# Mutations at the interface of a nanobody with a cupin family protein

Target, a quercetin dioxygenase-like cupin family protein from the Terrabacteria group: MSIANVTFEPGCRNNWHRHNATAGGGQILLATAGRGWYQAEGDEPVSLTPGTVIVIPAGTKHCHGAKADSWFSHVAIAVPGENTSNEWLEPVADDYYDALHPEPGSKSAG

Starting nanobody (VHH): QVQLVETGGGLVQAGGSLRLSCAASGNIDSFILIGWFRQAPGKQRELVAAIILQTTLLYADSVKGRFTISRDNTKGSVYLQMNSLKPEDTAVYYCAAVRLRSTTSAERYWGRGTQVTVSS

Structure prediction before any mutation:
């Protein structure tokens, strides 16, 4: 099992990707500092602040990184599984990422 | 139903030491993460130190070499030994824990916090 401490510069994010496994697997993300985004394909974006926990199921196409105006740090915990691999997909376009916003009626993004 | 109770905060001079304790109800081996966050006035909460998957220790860069996290499974407690304290360490310190409920969900628990004040 691996644990990583990851930091993103403002506006930086990873490509779309999946954490694949035939059993178990996935990733747990714990935000530790700054402000970030988590986006699973087909879901609404989640604003990440210190203490936010995301359980990312195996096979979920997603991305995450820093908001445009903030550094962002998180811990990534690789969940044990069988036949695990990482599948890196297309880059997340600037105009897509810059347009992320919380749901209407939520507190403003920080 | 997890409860986390912090003790050991207080006022200390710069260069001094404090030891925080977090008593957890239930078995602390059930947490994928247990540790400490802090929040200074007007600042965002941040991770200080954590025990991850019962074996891996993580520290914020600002506290490495000065703070030590440890646990006592028989007492169900987690400790933060804070040495060489600086005024910038002044904050409310929160015990925090995370437990998986399913393959898709986690529960996050917070204590009520304990104040640490470091005077110059």
């Amino acid at each position: 099992m691996s644990i990583a401490n990851v930091t993103f510069e403002p506006g930086c994010r990873n490509n779309w990707h999946r954490h694949n496994a035939t059993a178990g697997g996935g990733q747990i993300l714990l935000a530790t500092a700054g402000r970030g985004w988590y986006q699973a394909e087909g879901d609404e974006p989640v604003s990440l602040t210190p203490g936010t926990v995301i359980v990312i199921p195996a096979g979920t196409k997603h991305c995450h990184g820093a908001k445009a105006d903030s550094w962002f740090s998180h811990v990534a915990i690789a969940v044990p599984g069988e036949n695990t691999s990482n599948e890196w997909l297309e880059p997340v376009a600037d105009d897509y990422y810059d347009a992320l916003h919380p749901e209407p009626g939520s507190k403003s993004a920080g | 139903q997890v409860q986390l109770v912090e003790t050991g905060g207080g006022l200390v001079q710069a260069g001094g030491s404090l030891r925080l304790s977090c008593a957890a109800s239930g078995n602390i081996d059930s947490f994928i993460l247990i540790g400490w966050f802090r929040q200074a006035p007007g600042k965002q909460r941040e991770l200080v130190a954590a025990i991850i998957l019962q074996t891996t220790l993580l520290y914020a860069d600002s506290v490495k070499g000065r703070f030590t996290i440890s646990r006592d499974n028989t007492k169900g407690s987690v400790y933060l030994q804070m040495n060489s304290l600086k005024p910038e360490d002044t904050a409310v310190y929160y015990c925090a824990a995370v437990r998986l409920r399913s393959t898709t969900s986690a529960e996050r628990y917070w204590g009520r916090g304990t104040q640490v004040t470091v005077s110059s």

The site was a largely hydrophobic set of target strands, bearing Ile3, Ile28, Leu30, Val53, Val75 and Ile77, together with adjoining loops. The nanobody's CDRs covered the strands, while its framework met target Thr32, Gly34, Pro50 and Gly51. Binding was never measured; all structures and outcomes came from computational prediction.

Each trial mutated the incumbent, the best nanobody up to that point. Residues are numbered sequentially along each chain, without an antibody numbering scheme.

## CDR1 and the central strands

In trial 1, Leu33→Ala outperformed the starting design in silico and was carried forward. This CDR1 leucine had rested against target Leu30, which alanine only grazed. The smaller side chain may have relieved crowding, although the contacts alone did not explain the gain.

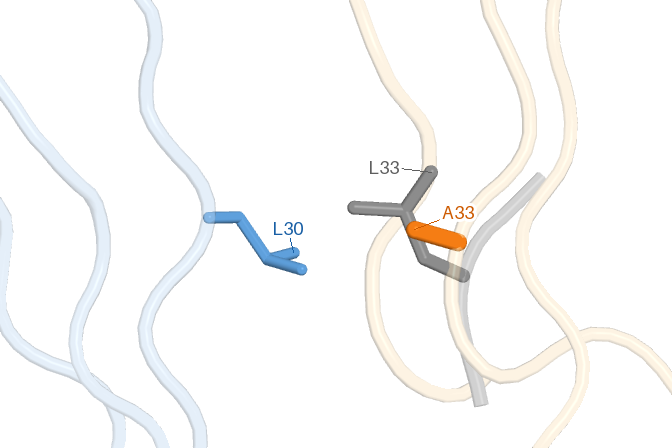
Leu33→Ala beside target Leu30, with the old side chain in gray, the new one in orange and the target in blue. In every panel, a dashed line is a polar contact in that particular model; only those that persist from model to model count as bonds in the text.

## CDR2 and accompanying positions

Trial 2, Leu58→Tyr in CDR2, underperformed the incumbent in silico. Tyrosine kept the contact with target Asn5 and also reached Val75. The added contact brought no benefit, perhaps because a rigid ring fitted less well than leucine.

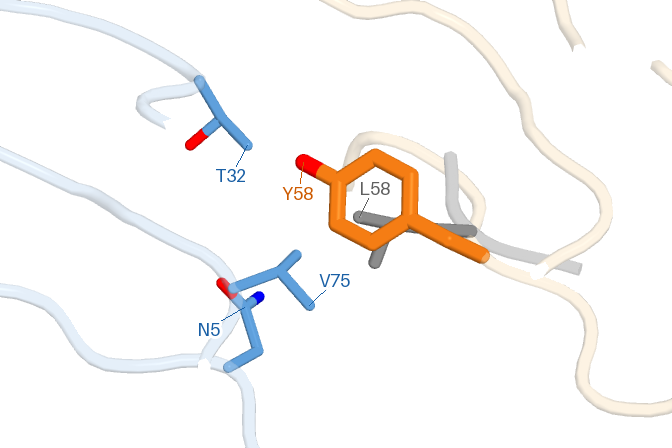
Leu58→Tyr with target Asn5, Thr32 and Val75.

Trial 3 combined Ile32→Phe with Leu58→Tyr and underperformed in silico. In CDR1, Phe32 extended beyond target Ile28 to Val53 and Ile77, while Tyr58 traded target Asn5 for Val75. Binder Ile52 and Leu53 lost target Ile3, and binder Gln44 stopped packing against target Gly34, suggesting a shifted fit.

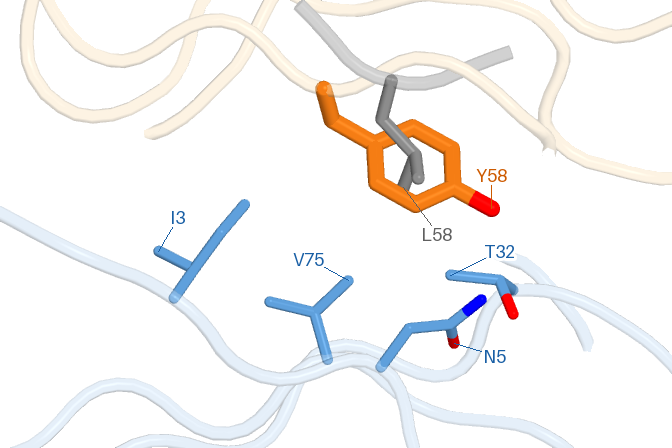
Leu58→Tyr with target Ile3, Asn5, Thr32 and Val75.

With Leu58→Tyr and Val98→Met, trial 4 underperformed by a wide margin in silico. Met98 in CDR3 added target Leu30 to valine's contact with Val53. Tyr58 again left target Asn5 for Val75, and binder Leu53 lost target Ile3. These changes did not readily account for the size of the decline.

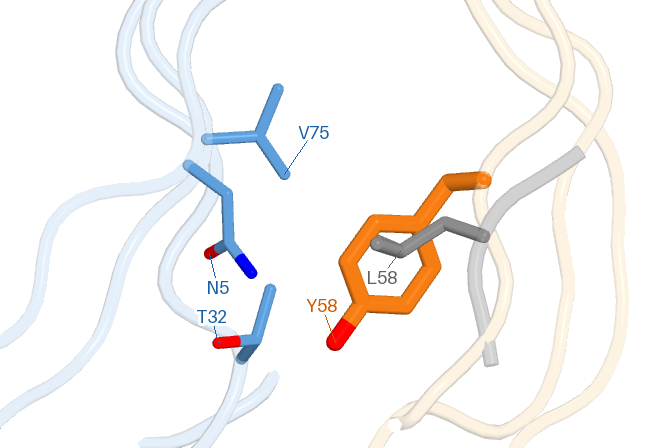
Leu58→Tyr near target Asn5, Thr32 and Val75.

Leu53→Ile, in trial 5, matched the incumbent in silico and was not retained. The CDR2 isoleucine preserved contacts with target Met1 and Ile3 and added Ile77, so this nonpolar patch appeared indifferent to where the side chain branched.

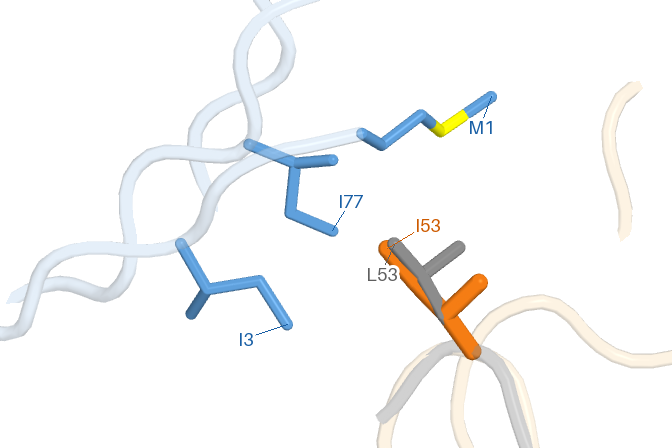
Leu53→Ile with target Met1, Ile3 and Ile77.

Trial 6, Thr56→Asn in CDR2, made no appreciable difference in silico, and threonine stayed. Both small polar residues lay against target Ile3, consistent with their performing alike.

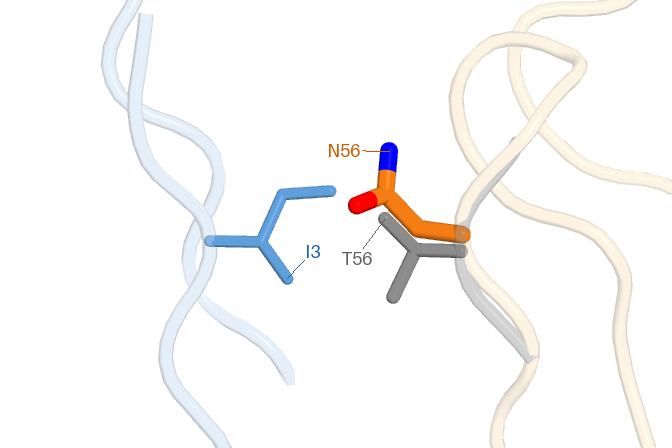
Thr56→Asn beside target Ile3.

## The CDR3 and CDR2 flanks

In trial 7, Ala106→Gln greatly underperformed in silico. The CDR3 alanine had lightly brushed target Val53 and Val55, whereas the mutant could not be placed reliably on the target. A longer, polar side chain may have been hard to accommodate beside those valines.

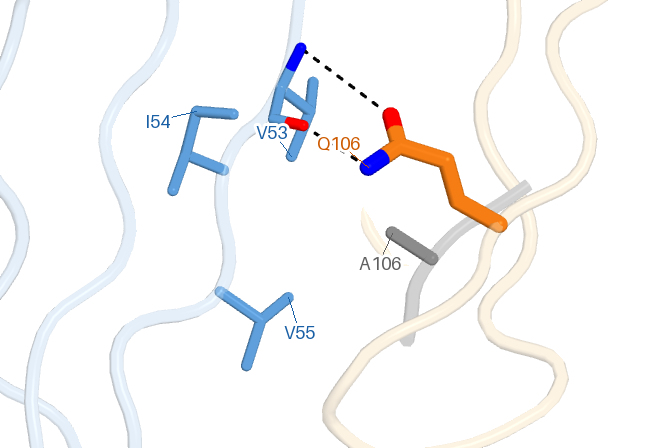
Ala106→Gln with target Val53, Ile54 and Val55.

Trial 8 paired Thr56→Val with Leu58→Tyr and underperformed heavily in silico. The original residues had contacted target Ile3 and Asn5, respectively, but the mutant complex was too uncertain to interpret. Tyr58 was the likelier cause, given its earlier results, although Val56 was not tested alone.

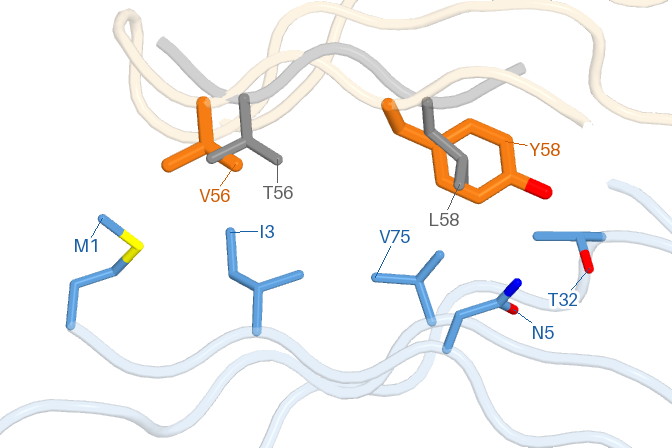
Leu58→Tyr and Thr56→Val with target Met1, Ile3, Asn5, Thr32 and Val75.

The CDR3 mutations Thr103→Ser and Arg108→Gln left trial 9 level with the incumbent in silico, and neither was kept. Serine, like threonine, only skimmed target Val55. Glutamine lost target Thr52 but preserved arginine's contact with Val53 and its hydrogen bond to the Gly51 backbone, suggesting that positive charge was dispensable.

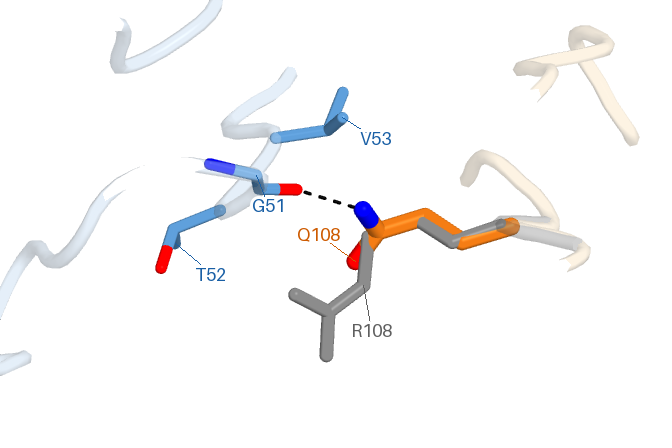
Arg108→Gln with target Gly51, Thr52 and Val53.

Arg108→Tyr, in trial 10, underperformed sharply in silico. Tyrosine still met target Val53 but gave up Thr52 and the hydrogen bond to Gly51. Its bulky ring was probably less able than arginine's flexible chain to follow this stretch of the target.

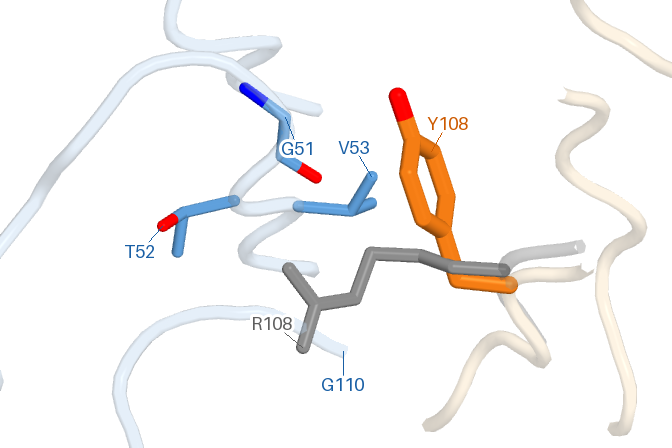
Arg108→Tyr with target Gly51, Thr52, Val53 and Gly110.

Trial 11 introduced Leu53→Met and Thr56→Phe and performed on a par with the incumbent in silico, leaving it in place. Met53 added target Ile77 to the contacts with Met1 and Ile3, and Phe56 remained on target Ile3. This part of CDR2 seemed to accept longer or larger hydrophobic side chains without profiting from them.

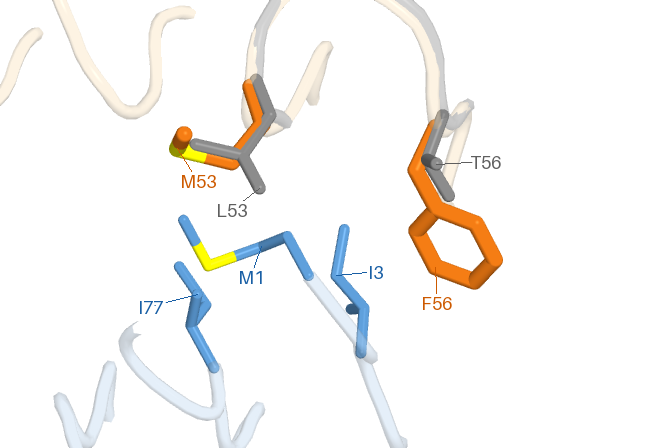
Leu53→Met and Thr56→Phe with target Met1, Ile3 and Ile77.

In trial 12, Arg108→Lys was about neutral in silico and was not adopted. Lysine retained target Val53 but, like tyrosine, lost Thr52 and the Gly51 hydrogen bond. Loss of that bond alone therefore could not explain the tyrosine result, and side-chain shape and flexibility seemed more important.

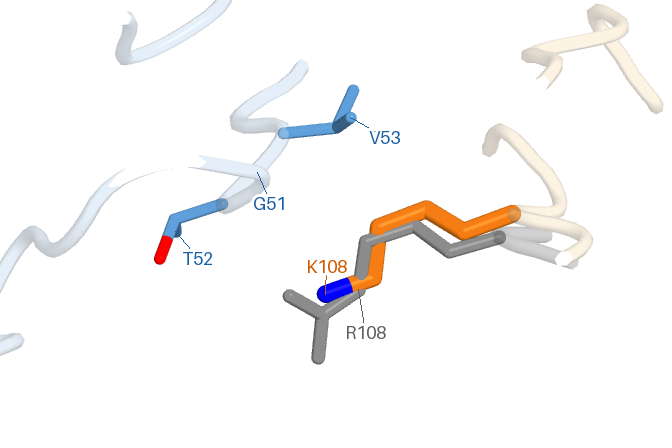
Arg108→Lys with target Gly51, Thr52 and Val53.

## The central strands and their surroundings

Trial 13 combined Ile32→Phe with Val98→Met and outperformed the incumbent in silico, so both mutations were carried forward. Phe32 kept target Ile28 and added Val53 and Ile77, while Met98 kept target Val53 and added Leu30 and Gly51. Binder Leu53 also gained target Ile77, and binder Ala106 settled against target Val53.

The larger side chains plausibly covered the hydrophobic strands more completely. Neither was tested alone, so the credit belonged to the pair. Each had previously appeared in an underperforming design, in both cases alongside Tyr58.

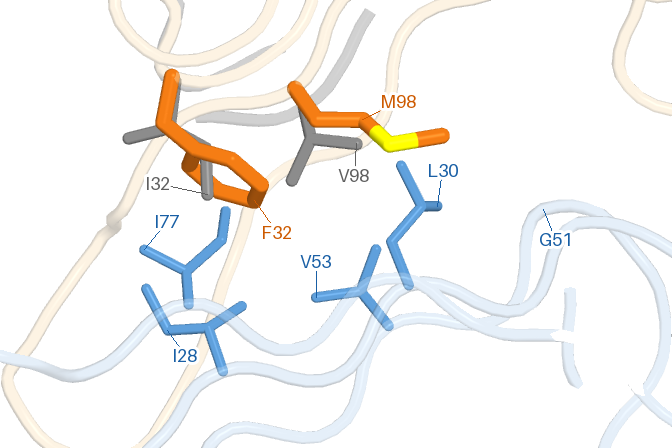
Val98→Met and Ile32→Phe with target Ile28, Leu30, Gly51, Val53 and Ile77.

Thr55→Ser, in trial 14, roughly tied the new incumbent in silico and was not retained. Neither residue at this CDR2 position engaged the target consistently, which fitted the lack of effect.

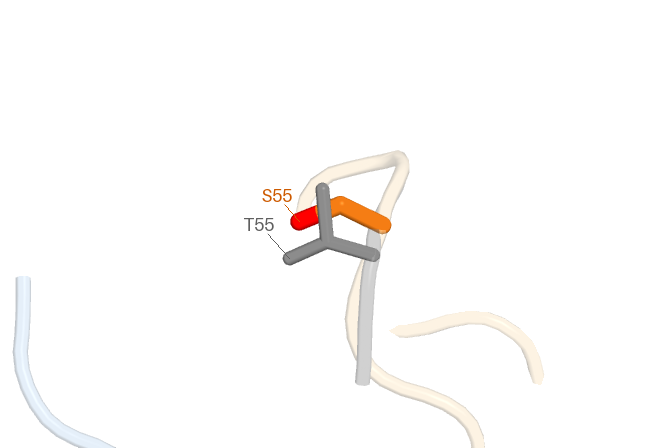
Thr55→Ser, with no target residue near enough to be shown.

With Met98→Leu and Ala106→Phe, trial 15 underperformed severely in silico. Leu98 kept target Val53 but lost Leu30 and Gly51, while Phe106 spread from target Val53 to Ile28 and Val55 as well. Binder Phe32, Ile52 and Leu53 lost target Val53, Ile77 and Ile3, respectively. The shorter reach at 98, the bulk at 106, or both may have disturbed the surrounding packing.

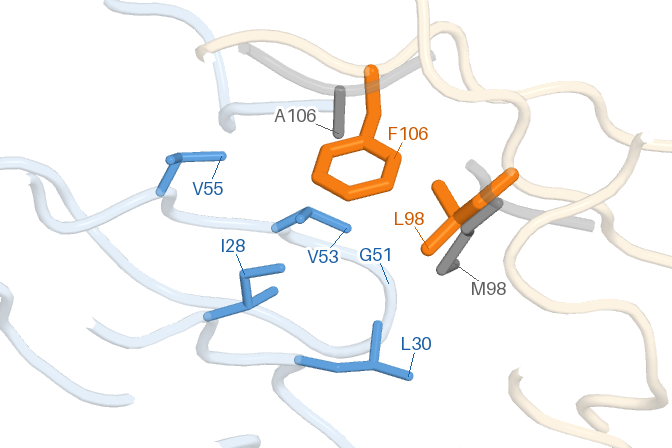
Met98→Leu and Ala106→Phe with target Ile28, Leu30, Gly51, Val53 and Val55.

Trial 16, Leu53→Arg with Ser105→Thr, greatly underperformed in silico. Leu53 had sat against target Met1, Ile3 and Ile77, whereas Ser105 in CDR3 only grazed target Val55. No dependable binding arrangement emerged for the mutant. Placing a charge on the nonpolar patch was a plausible cause, though the mutations were not separated.

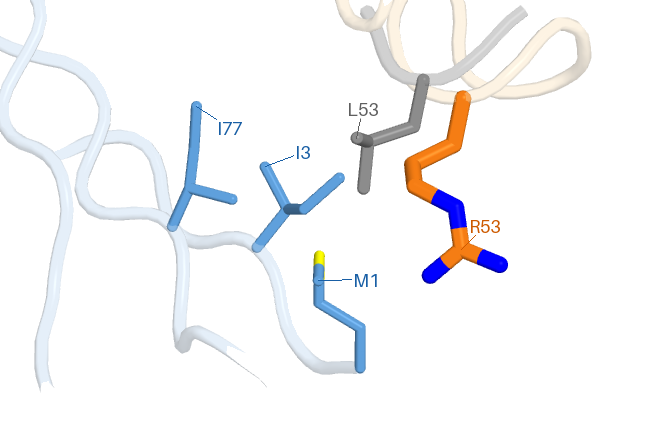
Leu53→Arg with target Met1, Ile3 and Ile77.

In trial 17, Ser105→Asp and Arg108→Trp underperformed by a large margin in silico. Arg108 had hydrogen-bonded to target Gly51 and contacted Val53 and Gly110, but the mutant's position on the target was unresolved. A bulky ring at 108 echoed the tyrosine result, although an acidic group near target Val55 could also have contributed.

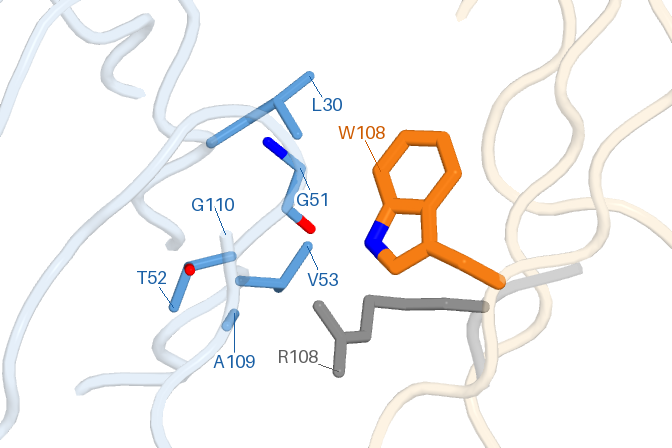
Arg108→Trp with target Leu30, Gly51, Thr52, Val53, Ala109 and Gly110.

Trial 18 paired Leu100→Phe with Arg108→Ile, both in CDR3, and underperformed in silico. Phe100 met target Ile28, as leucine had. Ile108 touched target Gly51 without the hydrogen bond and lost Val53 and Gly110. Binder Ile52 gained target Val75, but binder Phe32, Leu53 and Met98 each lost some packing, suggesting that the pair unsettled the central fit.

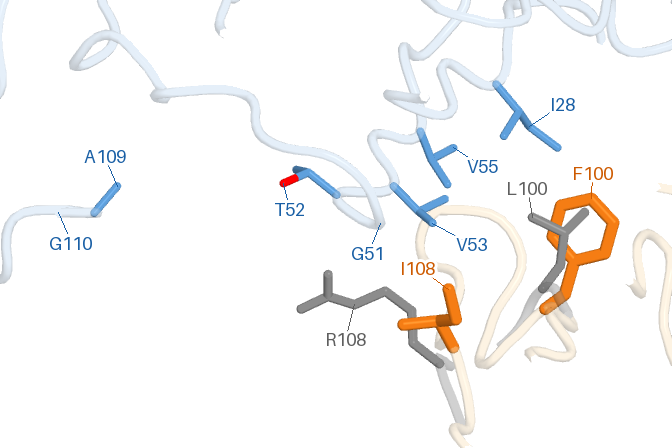
Arg108→Ile and Leu100→Phe with target residues including Ile28, Gly51, Val53 and Gly110.

## The whole interface

The best design was that of trial 13, carrying Ile32→Phe, Leu33→Ala and Val98→Met. It far outperformed the starting nanobody in silico, and its interface was predicted with moderate confidence.

Final sequence: QVQLVETGGGLVQAGGSLRLSCAASGNIDSFFAIGWFRQAPGKQRELVAAIILQTTLLYADSVKGRFTISRDNTKGSVYLQMNSLKPEDTAVYYCAAMRLRSTTSAERYWGRGTQVTVSS

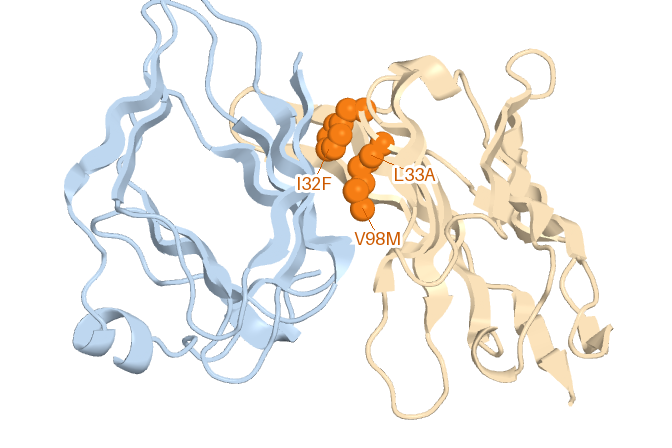
The final complex, with the target in pale blue, the binder in pale orange and side chains that differ from the start as orange spheres.

The predictions favored hydrophobic coverage of target Ile28, Leu30, Val53 and Ile77, supplied by binder Phe32 and Met98 together, with Leu100 alongside and a small alanine at 33. In CDR2, Ile52 and a nonpolar residue at 53 covered the patch around target Ile3, and leucine was preferred to tyrosine at 58, while 56 tolerated both polar and aromatic side chains. Binder position 108 suited a long, flexible residue with a polar end, such as arginine, lysine or glutamine. The framework contacts persisted but were not tested: binder Gln44 and Leu47 hydrogen-bonded to the backbone of target Gly34 and Thr32, respectively, and binder Phe37 and Trp110 lay against target Gly51.

The predictions disfavored tyrosine at binder positions 58 and 108, and glutamine in place of the small Ala106. Paired mutations also argued, less directly, against arginine at 53, phenylalanine at 106, and tryptophan or isoleucine at 108. Added bulk was favored over the central strands, where it extended the hydrophobic packing without displacing neighboring contacts.